Engineer: The target is a PadR family transcriptional regulator from Xanthomonadales: MMSHEDNSLGAARRSQLLKGLAELAVLSAMRDGPQYGLSIVDRLKQEAGLDVAEGSIYPLLHRLEKAGSVRAEWLLVDGERPRKYYELTDSGRSDLAAVTNEWSRISRSLTEFLQRRVRHDAK
The starting minibinder is: SVLLALLIFRDNYSKGNIPPKEAIKWLKELMELARYEDLSEEEKKELEKVYKEFMKELEERVKEMQ

The two are predicted to dock like this:
Amino acid sequence: MMSHEDNSLGAARRSQLLKGLAELAVLSAMRDGPQYGLSIVDRLKQEAGLDVAEGSIYPLLHRLEKAGSVRAEWLLVDGERPRKYYELTDSGRSDLAAVTNEWSRISRSLTEFLQRRVRHDAK
Amino acid sequence: SVLLALLIFRDNYSKGNIPPKEAIKWLKELMELARYEDLSEEEKKELEKVYKEFMKELEERVKEMQ
């Protein structure tokens, strides 16, 4: 059983890696249509096994909106909870495709690098 | 904007289809989402004004039902 400090280090490493992937994951969650913020969090957990905190998702969505990758609309239906929906713009779909392609290249190259034997120059 | 959303939400509440206790819960949730929107100082002040007026109305309605 790993110690409490070991679990905290593992969680910190996972969180650091996740920050590098957050934009790709969030854009991907909106691929099939509009999502509200909590549905994005749920989709990432259920479909990708990624736990992204609610406090992390909304600042990211806000930045994507300012960048023009995402647009947002409030949905106000009589008798229902107010909800803010997010969807990809045309620019956001291009961003998703570009980031997906770059991730594919990076992940393939890194995996190959990690599987290479260590060369020993010295005898 | 979240300000327009709040005004529409209050209008929807006035139609009588939302119980006051649920409206309080949803109003609090909307205000949490507003923290992550890029609002001018004037928009923040107006949002807070509308929030306080609406919350006061809702709390008075809850008390009347008790």
How does it sit?

Analyst: Every structure and outcome here is a model's prediction, with no assay behind it. Two binder helices lie against the target's Trp74 and the loop from Leu76 to Pro82. Further along, the binder's Leu33 and Tyr36 rest on target Tyr58, while its Glu37 and Asp38 form salt bridges with target Lys84 and Lys66.

Engineer: Is Ala5→Ser/Glu37→Met enhancing, neutral or detrimental?

Analyst: Strongly detrimental, by prediction, with no reliable pose. Ala5 loses its nonpolar character against target Trp74 and Leu76, and methionine cannot reproduce Glu37's hydrogen bond to Trp74 or salt bridge to Lys84. Either could matter.

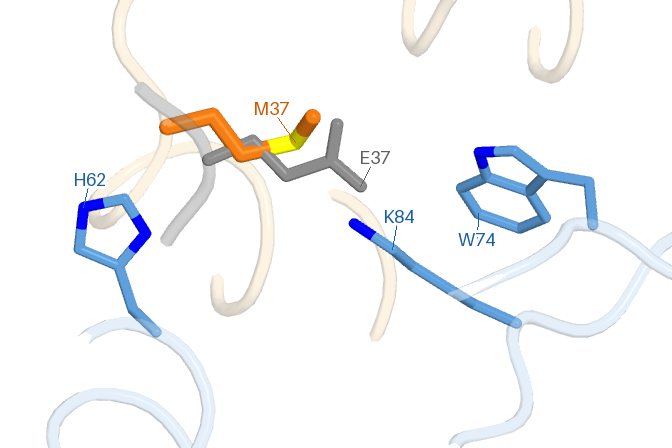
Glu37→Met near target Trp74 and Lys84, with the old side chain gray, the new orange and the target blue. The close-ups each come from a single predicted structure, whose polar contacts are dashed; the discussion ignores those that don't recur across predictions.

Engineer: Should I prioritize Phe9→Ile/Asn12→Pro?

Analyst: No, predicted binding falls. Ile9 still touches target Pro82, but Pro12 meets Gly79 instead of Asp78, and the binder's Glu37 loses its hydrogen bond. Proline may distort the first helix.

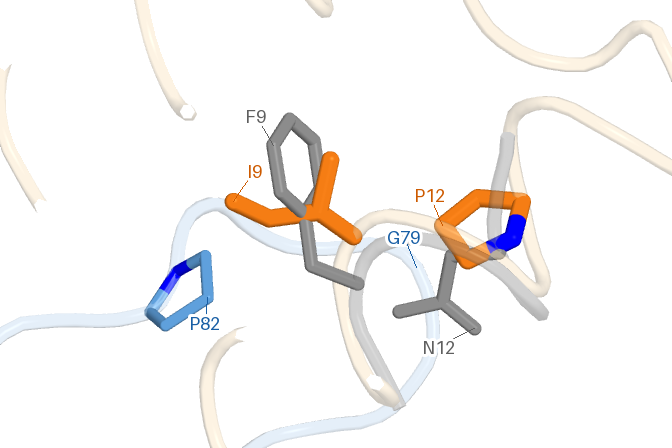
Asn12→Pro/Phe9→Ile by target Gly79 and Pro82, with the old binder overlaid on the new pose.

Engineer: Does binding drop after Asn12→Gln/Tyr36→Trp?

Analyst: No, it is predicted to rise, making this the baseline. The pose shifts, and the longer Gln12 hydrogen-bonds to the backbone of target Glu80. Trp36 keeps the tyrosine's contacts with target Tyr58 and Pro59 and adds His62, through packing and a backbone hydrogen bond. Both may contribute.

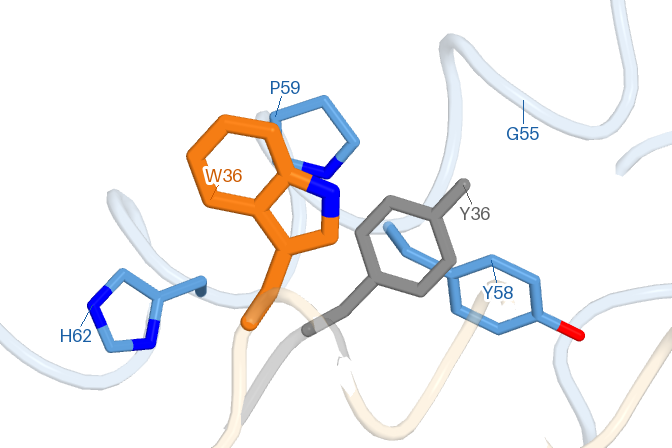
Tyr36→Trp beside target Tyr58, Pro59 and His62.

Engineer: Tell me whether Leu30→Val/Leu33→Ile affects binding.

Analyst: It seems to: modelled binding improves, and both are carried forward. Val30 still meets target Trp74, and Ile33 still meets Tyr58, Trp74 and Lys84. The binder's Glu37 regains its hydrogen bond to Trp74, so these beta-branched shapes may seat the helix better.

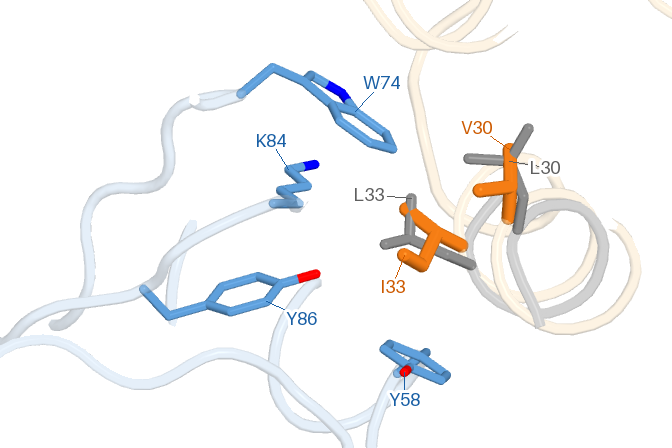
Leu30→Val/Leu33→Ile against target Tyr58, Trp74 and Lys84.

Engineer: True or false: Val2→Pro/Gln12→Asn would outperform the baseline.

Analyst: False, it is expected to underperform. Pro2 only grazes target Trp74, where valine packs, and the shorter Asn12 loses the hydrogen bond to the target's Glu80 backbone.

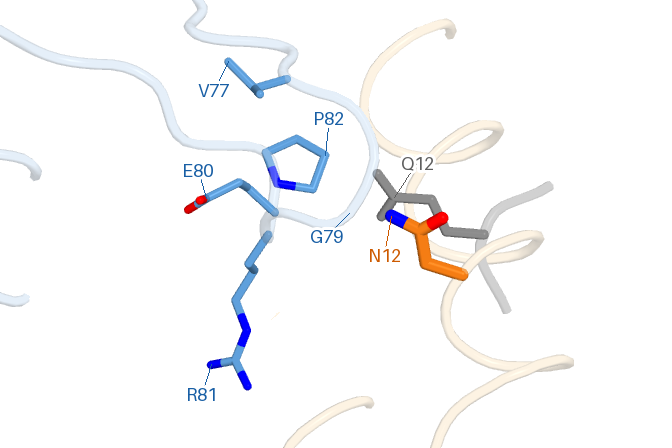
Gln12→Asn near target Gly79 and Glu80.

Engineer: How would you classify Glu22→Ile/Glu37→Arg?

Analyst: As strongly detrimental in the model. Ile22 gives up the baseline's salt bridge with target Arg81. Arg37 finds target His62 and Glu65, but loses the Trp74 hydrogen bond and puts a positive charge near Lys84, which probably repels it.

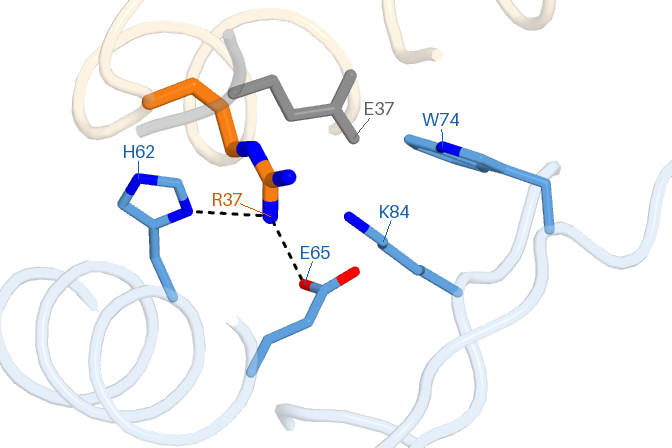
Glu37→Arg among target His62, Glu65, Trp74 and Lys84.

Engineer: Is Glu22→Gln/Val30→Leu worth prioritizing?

Analyst: No, predicted binding falls steeply. Neutral Gln22 loses the salt bridge to target Arg81, although the binder's Glu29 gains one. Leu30 touches target Pro82 instead of Trp74, and the first helix loses some packing on that loop.

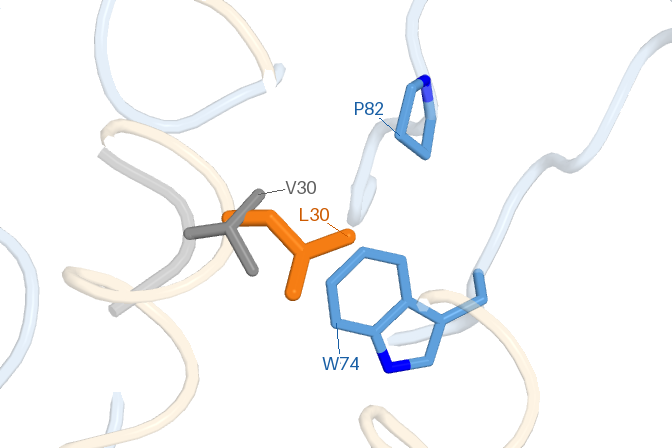
Val30→Leu beside target Trp74 and Pro82.

Engineer: With Ser1→Asn/Gln12→Asp/Glu22→Val/Asp38→Gln, does binding go down?

Analyst: Yes, a long way in the prediction, and the pose moves. Position 1 remains marginal, while the others give up the bond to the target's Glu80 backbone and the salt bridges to Arg81 and Lys66. Those losses may add up.

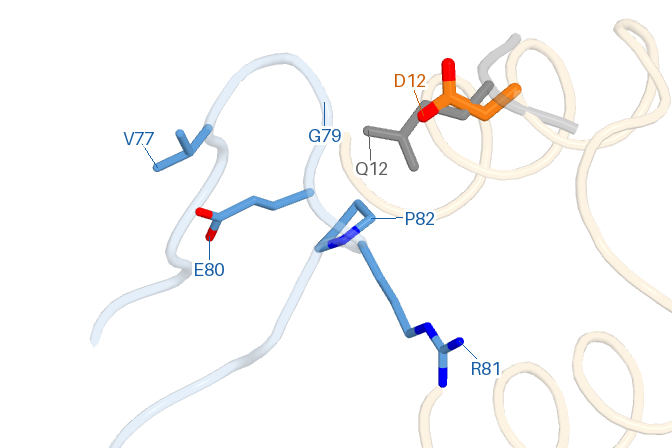
Gln12→Asp near target Glu80 and Arg81.

Engineer: Does Phe9→Met/Glu29→Arg/Glu32→Gly/Glu37→Gln affect binding?

Analyst: It appears to: computed binding weakens greatly, and no pose is dependable. In the baseline, Phe9 rests on target Arg81 and Pro82, Glu29 and Glu32 contact Tyr58, and Glu37 pairs with Lys84. Removing acids and adding arginine probably suits this basic surface poorly, and glycine may loosen the helix.

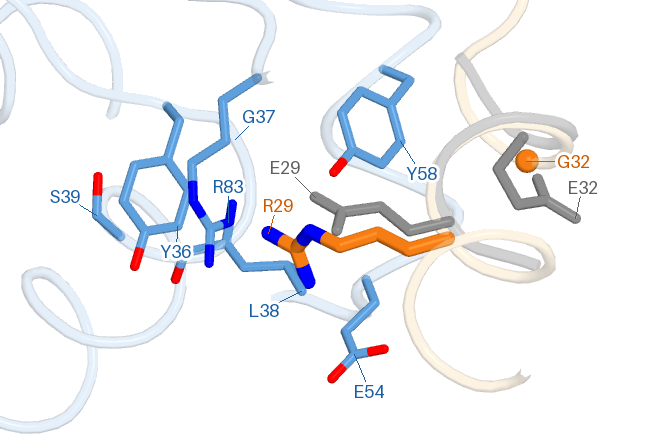
Glu29→Arg/Glu32→Gly overlaid on the earlier pose, near target Leu38, Tyr58 and Arg83.

Engineer: True or false: Ala5→Thr/Ile8→Lys/Lys15→Arg/Lys25→Glu would beat the baseline.

Analyst: True, by prediction, so it becomes the baseline. Thr5 keeps target Trp74 but leaves Pro82, Lys8 only skims Leu76, and Arg15 makes no lasting contact. The binder's Gln12 now packs on target Leu76 and Asp78, bonding to the backbone of Gly79 rather than Glu80. Glu25 hardly reaches target Arg81, though its charge may suit the neighborhood. No single substitution can be credited.

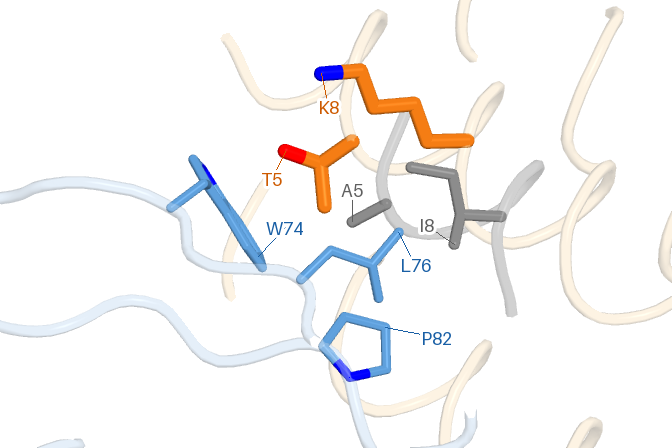
Ala5→Thr/Ile8→Lys by target Trp74, Leu76 and Pro82.

Engineer: Would you call Ser1→Ala/Glu37→Trp enhancing, neutral or detrimental?

Analyst: Severely detrimental, as modelled. Trp37 packs on target His62, Lys84 and Tyr86 and hydrogen-bonds to Glu65, but gives up the Trp74 bond and Lys84 salt bridge. The binder's Glu29 also loses its bond to target Tyr58. Position 1 is peripheral either way, so replacing the glutamate is the likelier cause.

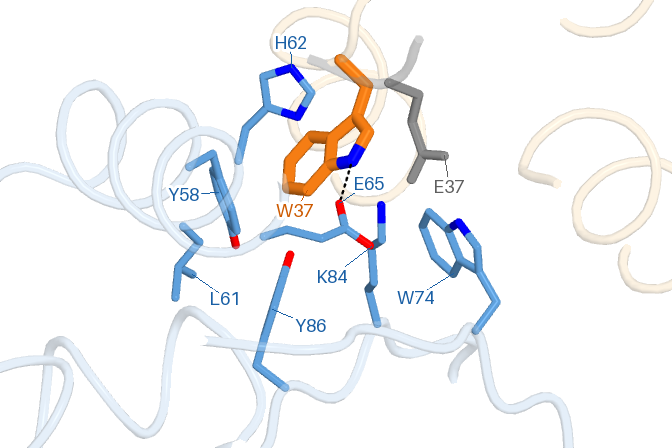
Glu37→Trp among target His62, Glu65, Lys84 and Tyr86.

Engineer: Should Val2→Tyr/Gln12→Val be a priority?

Analyst: No, expected binding falls sharply. Tyr2 keeps target Trp74 and adds a hydrogen bond to Lys84, but Val12 has no polar group to hold the Gly79 backbone. The binder's Glu29 also loses its salt bridge to target Arg83, and its Glu37 the bond to Trp74.

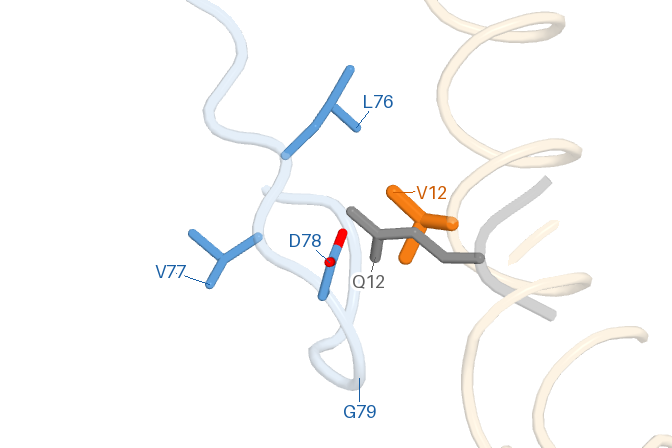
Gln12→Val beside target Leu76, Asp78 and Gly79.

Engineer: Does Val2→Ala/Val30→Thr lower binding?

Analyst: Yes, the prediction goes down. Both still touch target Trp74, but Thr30 loses Pro82. A smaller side chain at 2 and a hydroxyl at 30 may cover this nonpolar patch less well.

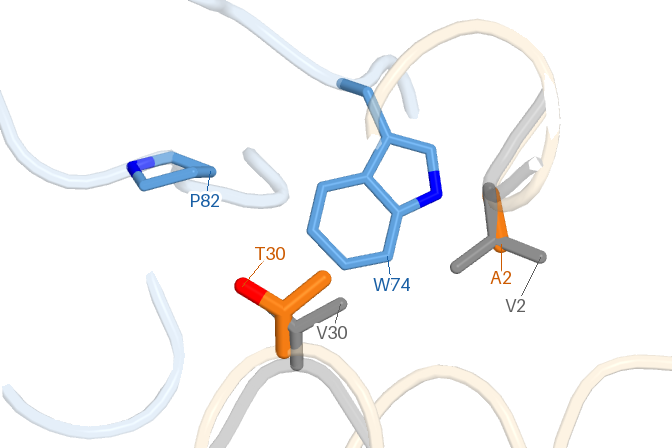
Val2→Ala/Val30→Thr by target Trp74 and Pro82.

Engineer: Tell me whether Val30→Gln/Ile33→Val makes a difference.

Analyst: It seems to: predicted binding is much weaker, with no trustworthy pose. Glutamine brings a polar amide where Val30 meets target Trp74 and Pro82, while valine may underfill Ile33's place among Tyr58, Trp74 and Lys84.

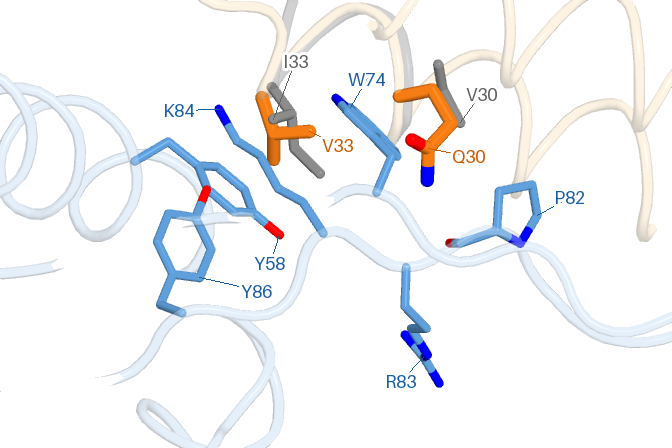
Val30→Gln/Ile33→Val overlaid on the earlier pose, near target Tyr58, Trp74 and Pro82.

Engineer: True or false: Ser1→Ala/Phe9→Tyr/Glu37→Lys/Asp38→Ala would outdo the baseline.

Analyst: False, it is expected to fall far short, and its placement is uncertain. The acids that pair with target Lys84 and Lys66 are gone, one reversed in charge, which probably matters more than the hydroxyl added to the ring that meets target Pro82.

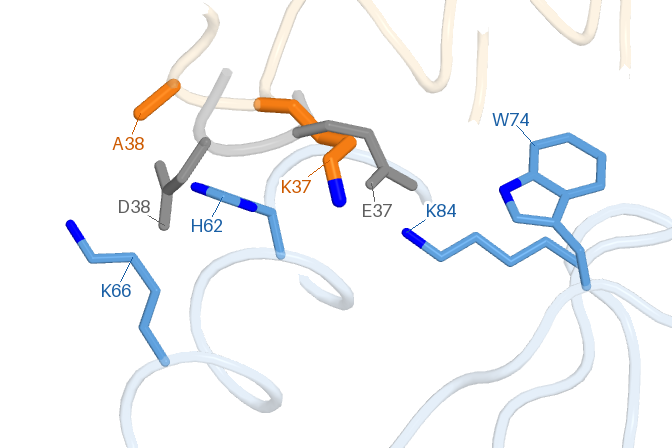
Glu37→Lys/Asp38→Ala with target Lys66, Trp74 and Lys84.

Engineer: How do you classify Thr5→Val/Phe9→Asp/Glu25→Asp/Glu29→Asp?

Analyst: Heavily detrimental by prediction, without a convincing pose. Asp9 puts a charge where a ring meets target Pro82. Asp29 keeps its charge but may be too short to reach target Tyr58, Arg81 and Arg83 as glutamate does. The effects of the four substitutions cannot be separated.

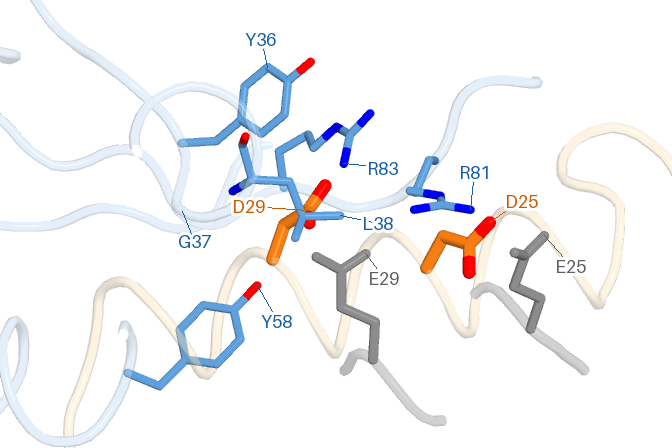
Glu25→Asp/Glu29→Asp overlaid on the earlier pose, near target Tyr58, Arg81 and Arg83.

Engineer: Would you prioritize Val30→Tyr/Trp36→Met?

Analyst: No, computed binding drops markedly. Met36 keeps the tryptophan's target partners, Tyr58, Pro59 and His62, so its contacts explain little. Tyr30 keeps target Trp74 but loses Pro82. Its bulk may displace the binder, whose Val2 leaves Trp74 and whose Gln12 loses its bond to Gly79.

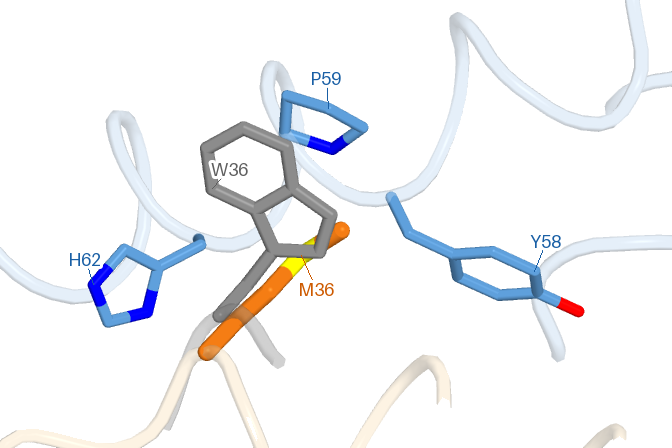
Trp36→Met against target Tyr58, Pro59 and His62.

Engineer: Does binding decline with Glu25→Gln/Glu32→Gln/Ile33→Thr/Glu37→Asn?

Analyst: Yes, greatly in the model, which finds no credible pose. Neutralizing these acids removes the charge that pairs with target Lys84, and Thr33 is smaller and more polar than the isoleucine against Tyr58 and Trp74. Both changes plausibly hurt.

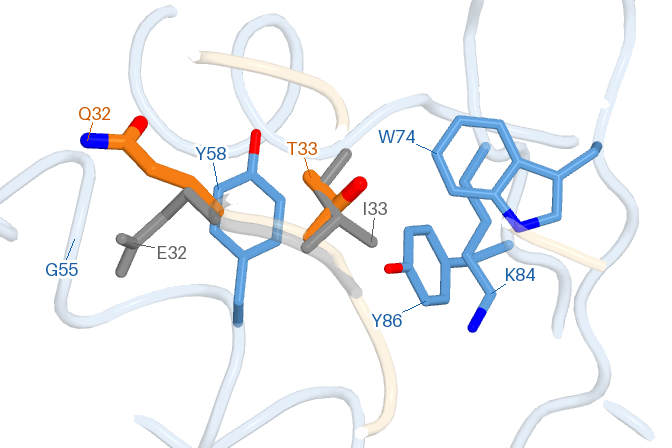
Glu32→Gln/Ile33→Thr overlaid on the earlier pose, near target Tyr58, Trp74 and Lys84.

Engineer: Which design is best overall?

Analyst: The one carrying Ala5→Thr/Ile8→Lys/Asn12→Gln/Lys15→Arg/Lys25→Glu/Leu30→Val/Leu33→Ile/Tyr36→Trp. It is predicted to bind far better than the start, with a confidently modelled interface.
Its sequence is: SVLLTLLKFRDQYSRGNIPPKEAIEWLKEVMEIARWEDLSEEEKKELEKVYKEFMKELEERVKEMQ

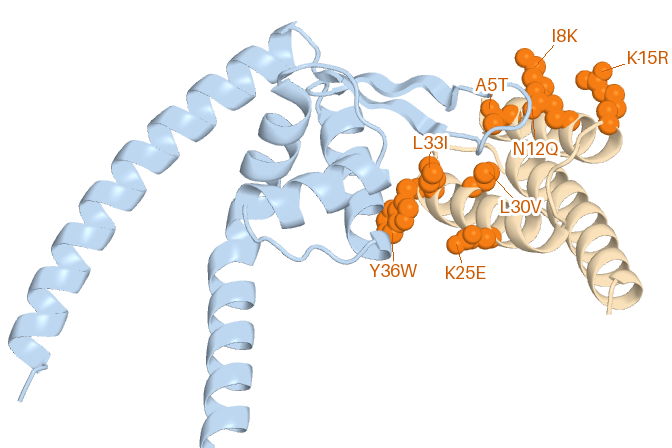
The final complex, with the target pale blue, the binder pale orange and side chains that differ from the start as orange spheres.

Engineer: What does this target want from a binder?

Analyst: The predictions favor close nonpolar packing bordered by acids. The binder's Val2, Thr5, Val30 and Ile33 gather around target Trp74, its Phe9 and Trp26 cover Pro82, and its Trp36 spans Tyr58, Pro59 and His62. Binder Gln12 has the length and polarity to hold the target loop's backbone. Binder Glu29 pairs with target Arg81 and Arg83, Glu37 with Lys84, and Asp38 with Lys66.

Because substitutions come in groups, each preference is an inference. The most consistent is to keep the binder's Glu37, since every variant replacing it is predicted to be far worse, even those that make new contacts. The predictions also argue against removing the other interface acids, shortening Gln12, placing proline in the first helix, putting polar or bulky side chains at 30, and shrinking Ile33.